Fitting a minibinder to a DUF1659 protein

A lysine stands out from a helix of the target, offering a binder both a charged tip and a greasy stem. Beside it lie a nonpolar helical face and an exposed strand. The target is a DUF1659 domain-containing protein from Phascolarctobacterium, possibly a single domain of it, and the binder has 81 residues. All structures and binding effects here are computed, not measured, and may be mistaken.

Target: MKGAENMTVSKNPTSLKLSMDVENGTNSLGAMQTKSTSVGSVRLDAEAAKCLAVTEAIGELMSHAVVNVYVTEKAELDKAE

Starting binder: GKLYAFYVYFKDEEDENKEILAGIALIYDDSKGEFLIETPDGSYLPVSISLENFEEKLEKLAETLYKNGIKVEITFRIIKQ

The two are predicted to dock like this:
Amino acid sequence: MKGAENMTVSKNPTSLKLSMDVENGTNSLGAMQTKSTSVGSVRLDAEAAKCLAVTEAIGELMSHAVVNVYVTEKAELDKAE
Amino acid sequence: GKLYAFYVYFKDEEDENKEILAGIALIYDDSKGEFLIETPDGSYLPVSISLENFEEKLEKLAETLYKNGIKVEITFRIIKQ
Repeated sequence: MKGAENMTVSKNPTSLKLSMDVENGTNSLGAMQTKSTSVGSVRLDAEAAKCLAVTEAIGELMSHAVVNVYVTEKAELDKAE
Repeated sequence: GKLYAFYVYFKDEEDENKEILAGIALIYDDSKGEFLIETPDGSYLPVSISLENFEEKLEKLAETLYKNGIKVEITFRIIKQ
């Protein structure tokens, strides 16, 4: 039995997570540290510009800078038939 | 002391079923005289807001996001310590 014939794999997105990296001090070597946090779940078709606008607006309330903004896809992997 | 929580939610104005459901809690600890931001994953973020300016900051944030098609909804609760 060959695995290749049974190795059709589907990727089924289930959620997107909106998150950001925020400046969080320096380590003992003086390098800037970041802290990552999720600010919410969004639809699979969420508009990236609106996601960015939300994280930038949250950043305006903060004393430390938002360094990166991510949308992370969570997807289920299945052996499809 | 008490904790005063302002839950701030961000939603896509143009699609009632399209959720950019990001959210933060602005938590005021009256025993410390400080605000904190709590994100949905339980992280705490450093803030640049105070009792004197938080309403103005939230109003400006909501106005900016409204121009980007994002509705800001705020609910308030007192949390017993």

Binder P46 forms a backbone hydrogen bond with target S63 and rests against H64, while binder L61 lies on the target's A57 and L61. How should P46→L + L61→R rank against the starting design?

Prediction: Far below it. No reliable pose emerges. Putting a charge on a nonpolar patch is a plausible cause, though the two swaps cannot be separated.

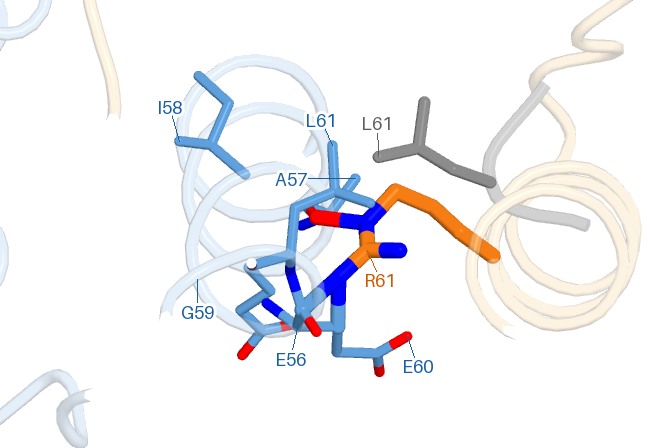
Binder L61→R near target A57, I58 and L61, with the old side chain gray, the new one orange and target residues blue. In every panel, a dashed line is a polar contact in that particular model; the text counts only contacts that most of the models share.

Binder N68 sits against target A53. What does N68→Q do to the bound state?

Prediction: It is essentially unaltered. The glutamine only grazes target K50 and A53, suggesting that this helix position contributes little.

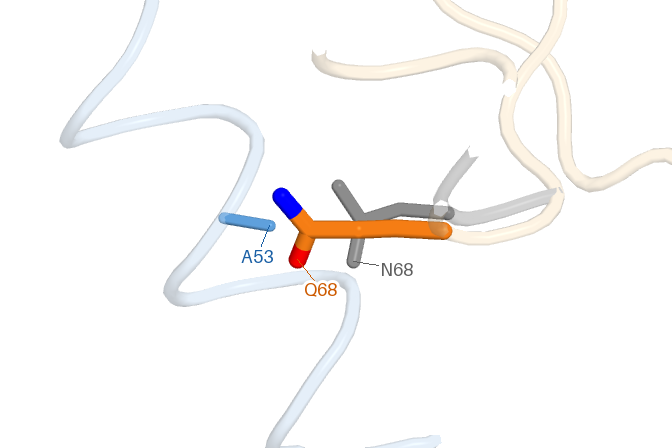
Binder N68→Q beside target A53.

Binder L51, in a loop, has no lasting contact with the target. Would binding suffer with L51→K?

Prediction: No, it would hold steady. The lysine also stays clear of the target, which probably explains why the added charge matters so little.

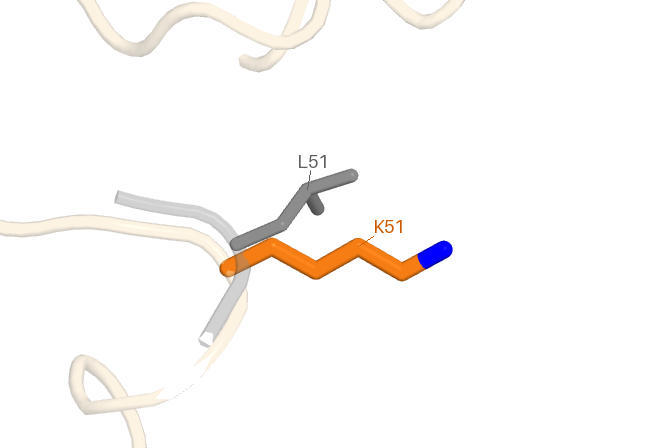
Binder L51→K, with no target residue near enough to draw.

Binder T39 touches and hydrogen-bonds to target T37, and binder P40 leans on target V39. Where does T39→N + P40→V rank?

Prediction: Below the best design so far. The asparagine keeps the T37 contacts and adds a bond to the target's S38 backbone, while the valine shifts to S38. Binder Y44 loses its backbone bond to target K35. Losing the rigid proline may loosen the turn, but either swap could be responsible.

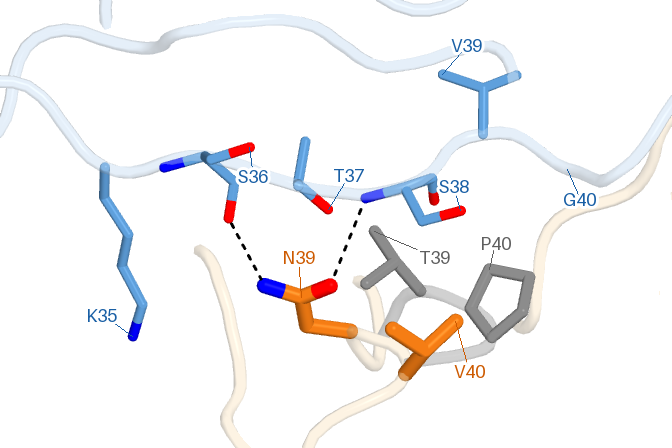
Binder T39→N + P40→V along target K35 to G40.

Binder I37 just brushes target L61 and M62, and binder I70 nestles against target K50 and V54. How does I37→V + I70→D affect the bound state?

Prediction: It is greatly destabilised. The valine contacts M62, but the aspartate meets only A53. Stranding a charge at a nonpolar surface is the likelier cost, although it is not tested alone.

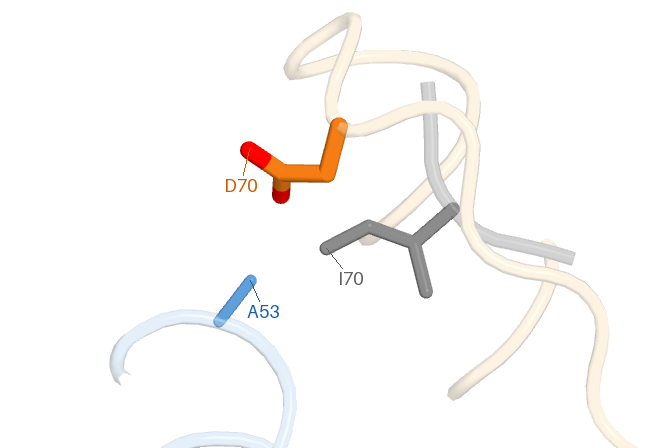
Binder I70→D near target A53, with the old binder laid onto the new pose.

Binder D12 lies against target K50 and forms a salt bridge with it. Would D12→W harm binding?

Prediction: No, binding would stay about the same. Tryptophan gives up the bridge but covers target A46 and K50, so nonpolar contact may make up for the lost charge pair.

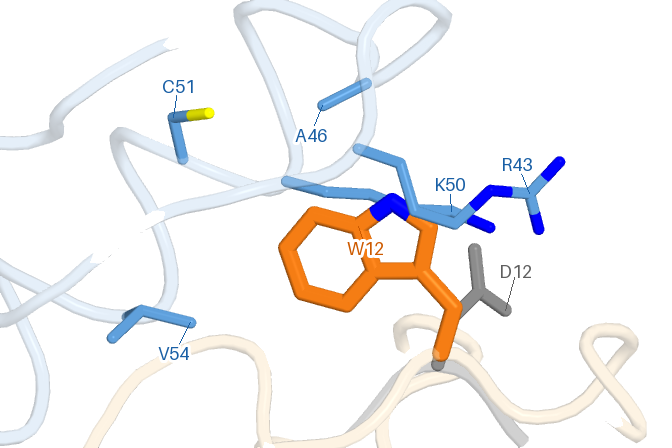
Binder D12→W among target R43, A46, K50, C51 and V54.

Binder F10 spans target V54 and I58, and binder P46 meets target S63 and H64. How does F10→L + P46→Y compare with the best design so far?

Prediction: It ranks lower. Leucine reaches only V54, and tyrosine keeps the S63 backbone bond without touching H64. Binder E14 loses its salt bridge to target K50, and binder G23 its backbone pairing with target V39. Thinner cover of the helix may contribute, but neither swap is isolated.

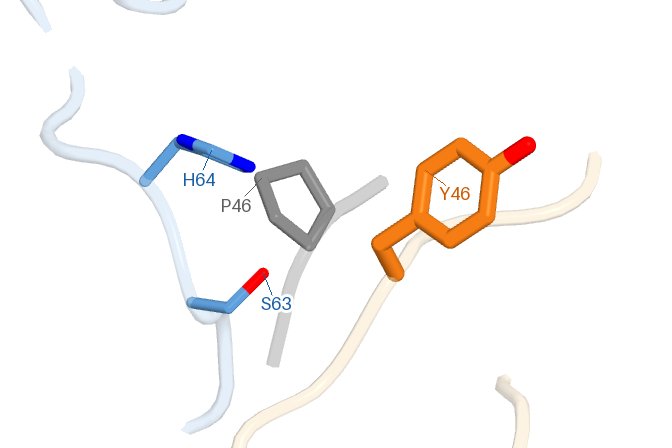
Binder P46→Y beside target S63 and H64.

Binder I70 touches target K50 and V54. What is the impact of I70→Y alone on the bound state?

Prediction: It is destabilised. Tyrosine retains only V54, and again the E14 bridge and G23 pairing disappear. The bulky ring probably nudges the binder out of place. Together with the aspartate variant, this suggests a need for a compact nonpolar side chain.

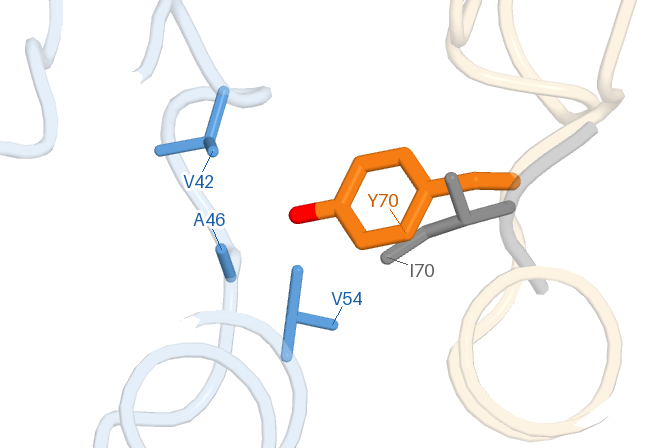
Binder I70→Y near target V42, A46 and V54, with the old binder laid onto the new pose.

Binder L26, on a strand, makes only glancing contact with target L61. Would binding suffer with L26→D?

Prediction: Yes, severely, and the complex has no dependable pose. So light a contact hardly explains this. Aspartate may bury a charge or disturb the binder's own sheet.

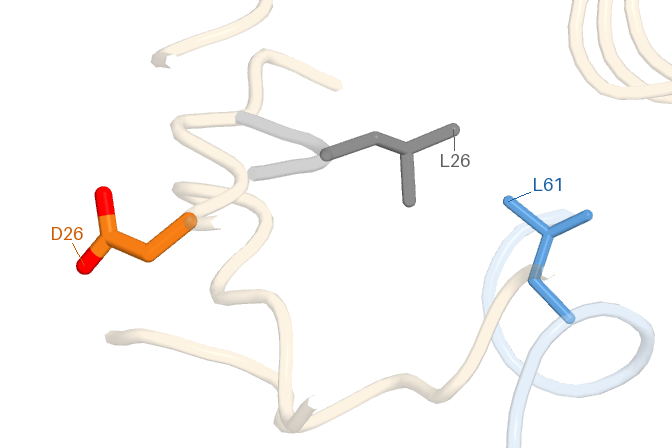
Binder L26→D near target L61, with the variant laid onto the earlier design's pose.

Binder P46 bonds to the backbone of target S63 and touches H64. Where does P46→I rank on its own?

Prediction: Level with the best design so far. Isoleucine keeps both contacts and adds a backbone bond to S63, though binder G23 and Y44 lose theirs to the target strand. Proline seems dispensable, but that does not clear the leucine or tyrosine tried earlier.

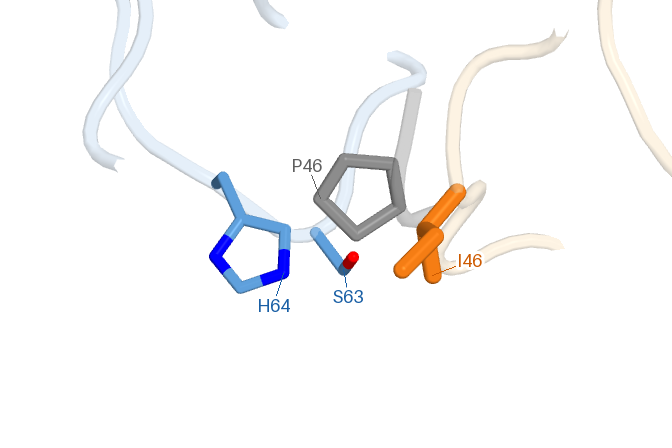
Binder P46→I beside target S63 and H64.

Binder G23 pairs backbone to backbone with target V39. How does G23→S affect the bound state?

Prediction: It is stabilised, and this variant becomes the best design so far. The pairing remains, binder T39 now touches target V39, and binder E19 gains a salt bridge and hydrogen bond with target R43. Serine adds no contact itself, so it may work by steadying a strand that glycine leaves flexible.

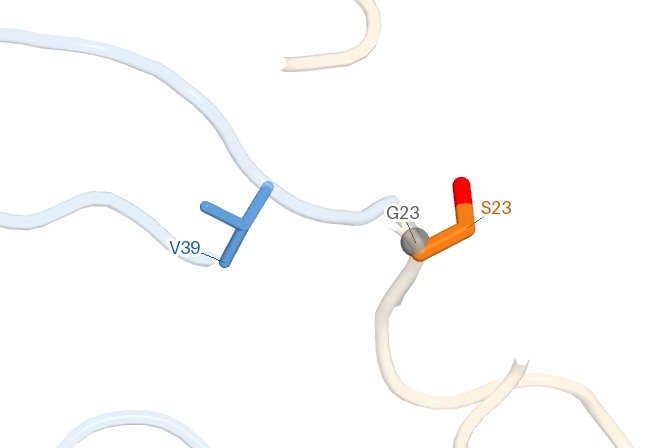
Binder G23→S beside target V39.

With S23 carried forward, binder D41 touches and hydrogen-bonds to target T37 and S38. Would D41→Y weaken binding?

Prediction: No, it would be about unchanged. The ring spreads over target K17, S38, V39 and G40, while binder T39 lets go of target T37 and the E19 salt bridge breaks. Broader packing apparently offsets the polar losses.

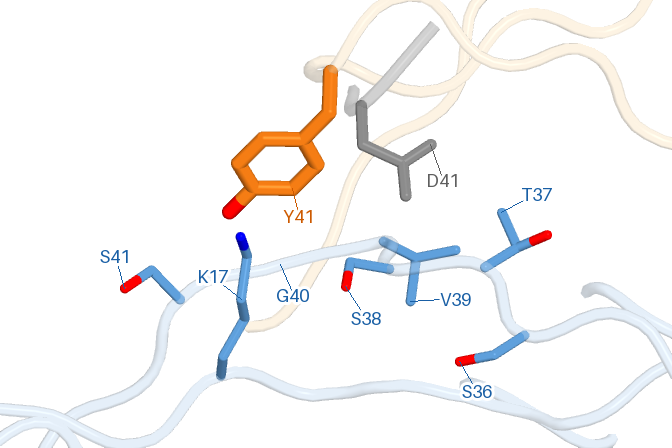
Binder D41→Y near target K17 and S36 to S41.

Binder Y44 bonds through its backbone to target K35, and binder I70 rests on target K50 and V54. How should Y44→D + I70→Y rank?

Prediction: Far below the best design so far, with no trustworthy pose. I70→Y was already unfavorable alone. Aspartate, a poor strand former, may compound the damage.

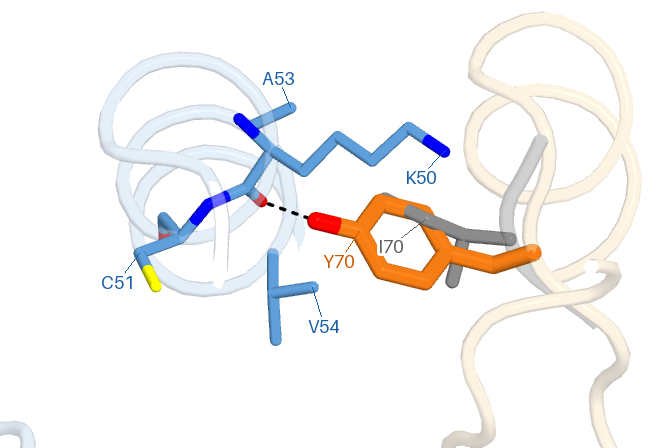
Binder I70→Y near target K50, C51, A53 and V54.

Binder E19 holds target R43 through packing, a hydrogen bond and a salt bridge, and binder A22 touches target V39. What does E19→R + A22→Q do to the bound state?

Prediction: It is destabilised. The new arginine scarcely reaches R43, the glutamine bonds to the backbone of target S41, and binder D12 and E14 lose contacts with target K50. Reversing a charge beside R43 is a likely cost, though the glutamine may share the blame.

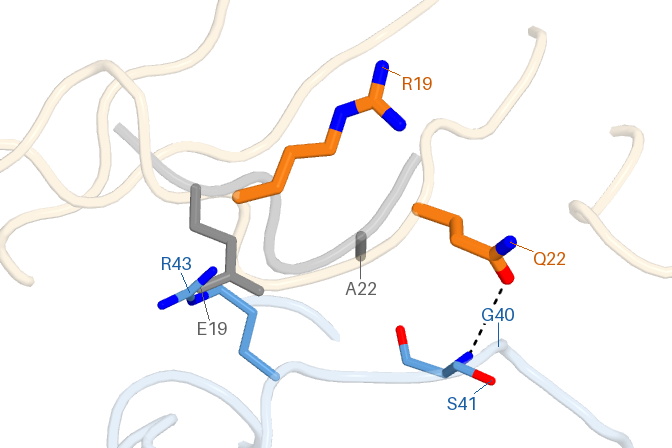
Binder E19→R + A22→Q near target G40, S41 and R43, with the old binder laid onto the new pose.

Binder L45 lies on target T37 and M62. Binder S48 hydrogen-bonds to the target backbone at L61 and M62 and touches S63. Would binding suffer with L45→F + S48→K?

Prediction: No, it would improve, making this the best design so far. Phenylalanine keeps T37 and M62 and also reaches target V22 and K35. Lysine retains the backbone pairing with L61 and lies along M62. Fuller packing around the methionine probably helps, but the credit belongs to the pair.

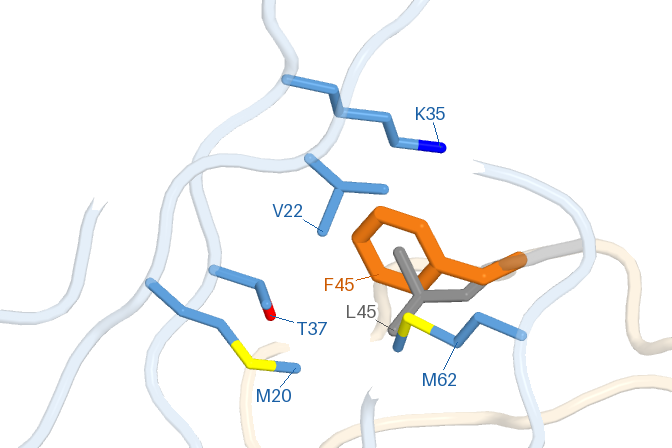
Binder L45→F among target M20, V22, K35, T37 and M62.

In the design carrying S23, F45 and K48, binder I24 contacts target I58, while binder V47 touches target L61 and bonds through its backbone to S63. Where does I24→A + V47→I rank?

Prediction: Far below that design. Alanine makes no lasting target contact, isoleucine shifts to M62, and binder E19 loses its salt bridge to target R43. A gap over I58 is a reasonable explanation, though crowding at position 47 could also matter.

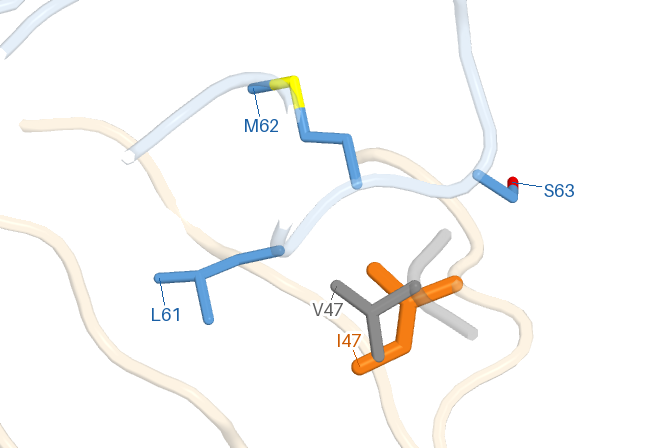
Binder V47→I near target L61, M62 and S63.

The best design overall carries G23→S + L45→F + S48→K. It has a confidently modelled interface and is predicted to bind far better than the start.

Final binder: GKLYAFYVYFKDEEDENKEILASIALIYDDSKGEFLIETPDGSYFPVKISLENFEEKLEKLAETLYKNGIKVEITFRIIKQ

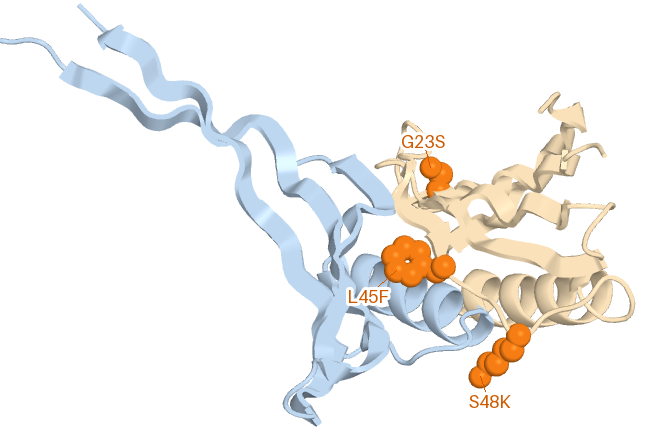
The final complex, with the target pale blue, the binder pale orange and side chains that differ from the start as orange spheres.

What does this target want from a binder? The predictions favor nonpolar cover for its helical face from A53 to L61, supplied by binder F10, I24, L61, L65 and a compact I70. They favor backbone pairing with target V39, L61 and S63, with serine preferred to glycine at binder position 23. Around target M62, they favor aromatic F45 together with the long side chain of K48. Acidic binder residues at 14, 15 and 19 suit target K50 and R43, while positions 12 and 41 accept either aspartate or the aromatic tried there.

The predictions argue against aspartate at binder position 26 and tyrosine at 70. Less certainly, because these swaps come in pairs, they discourage charges at 44, 61 and 70, arginine at 19, smaller side chains at 10 and 24, and replacing T39 and P40 together.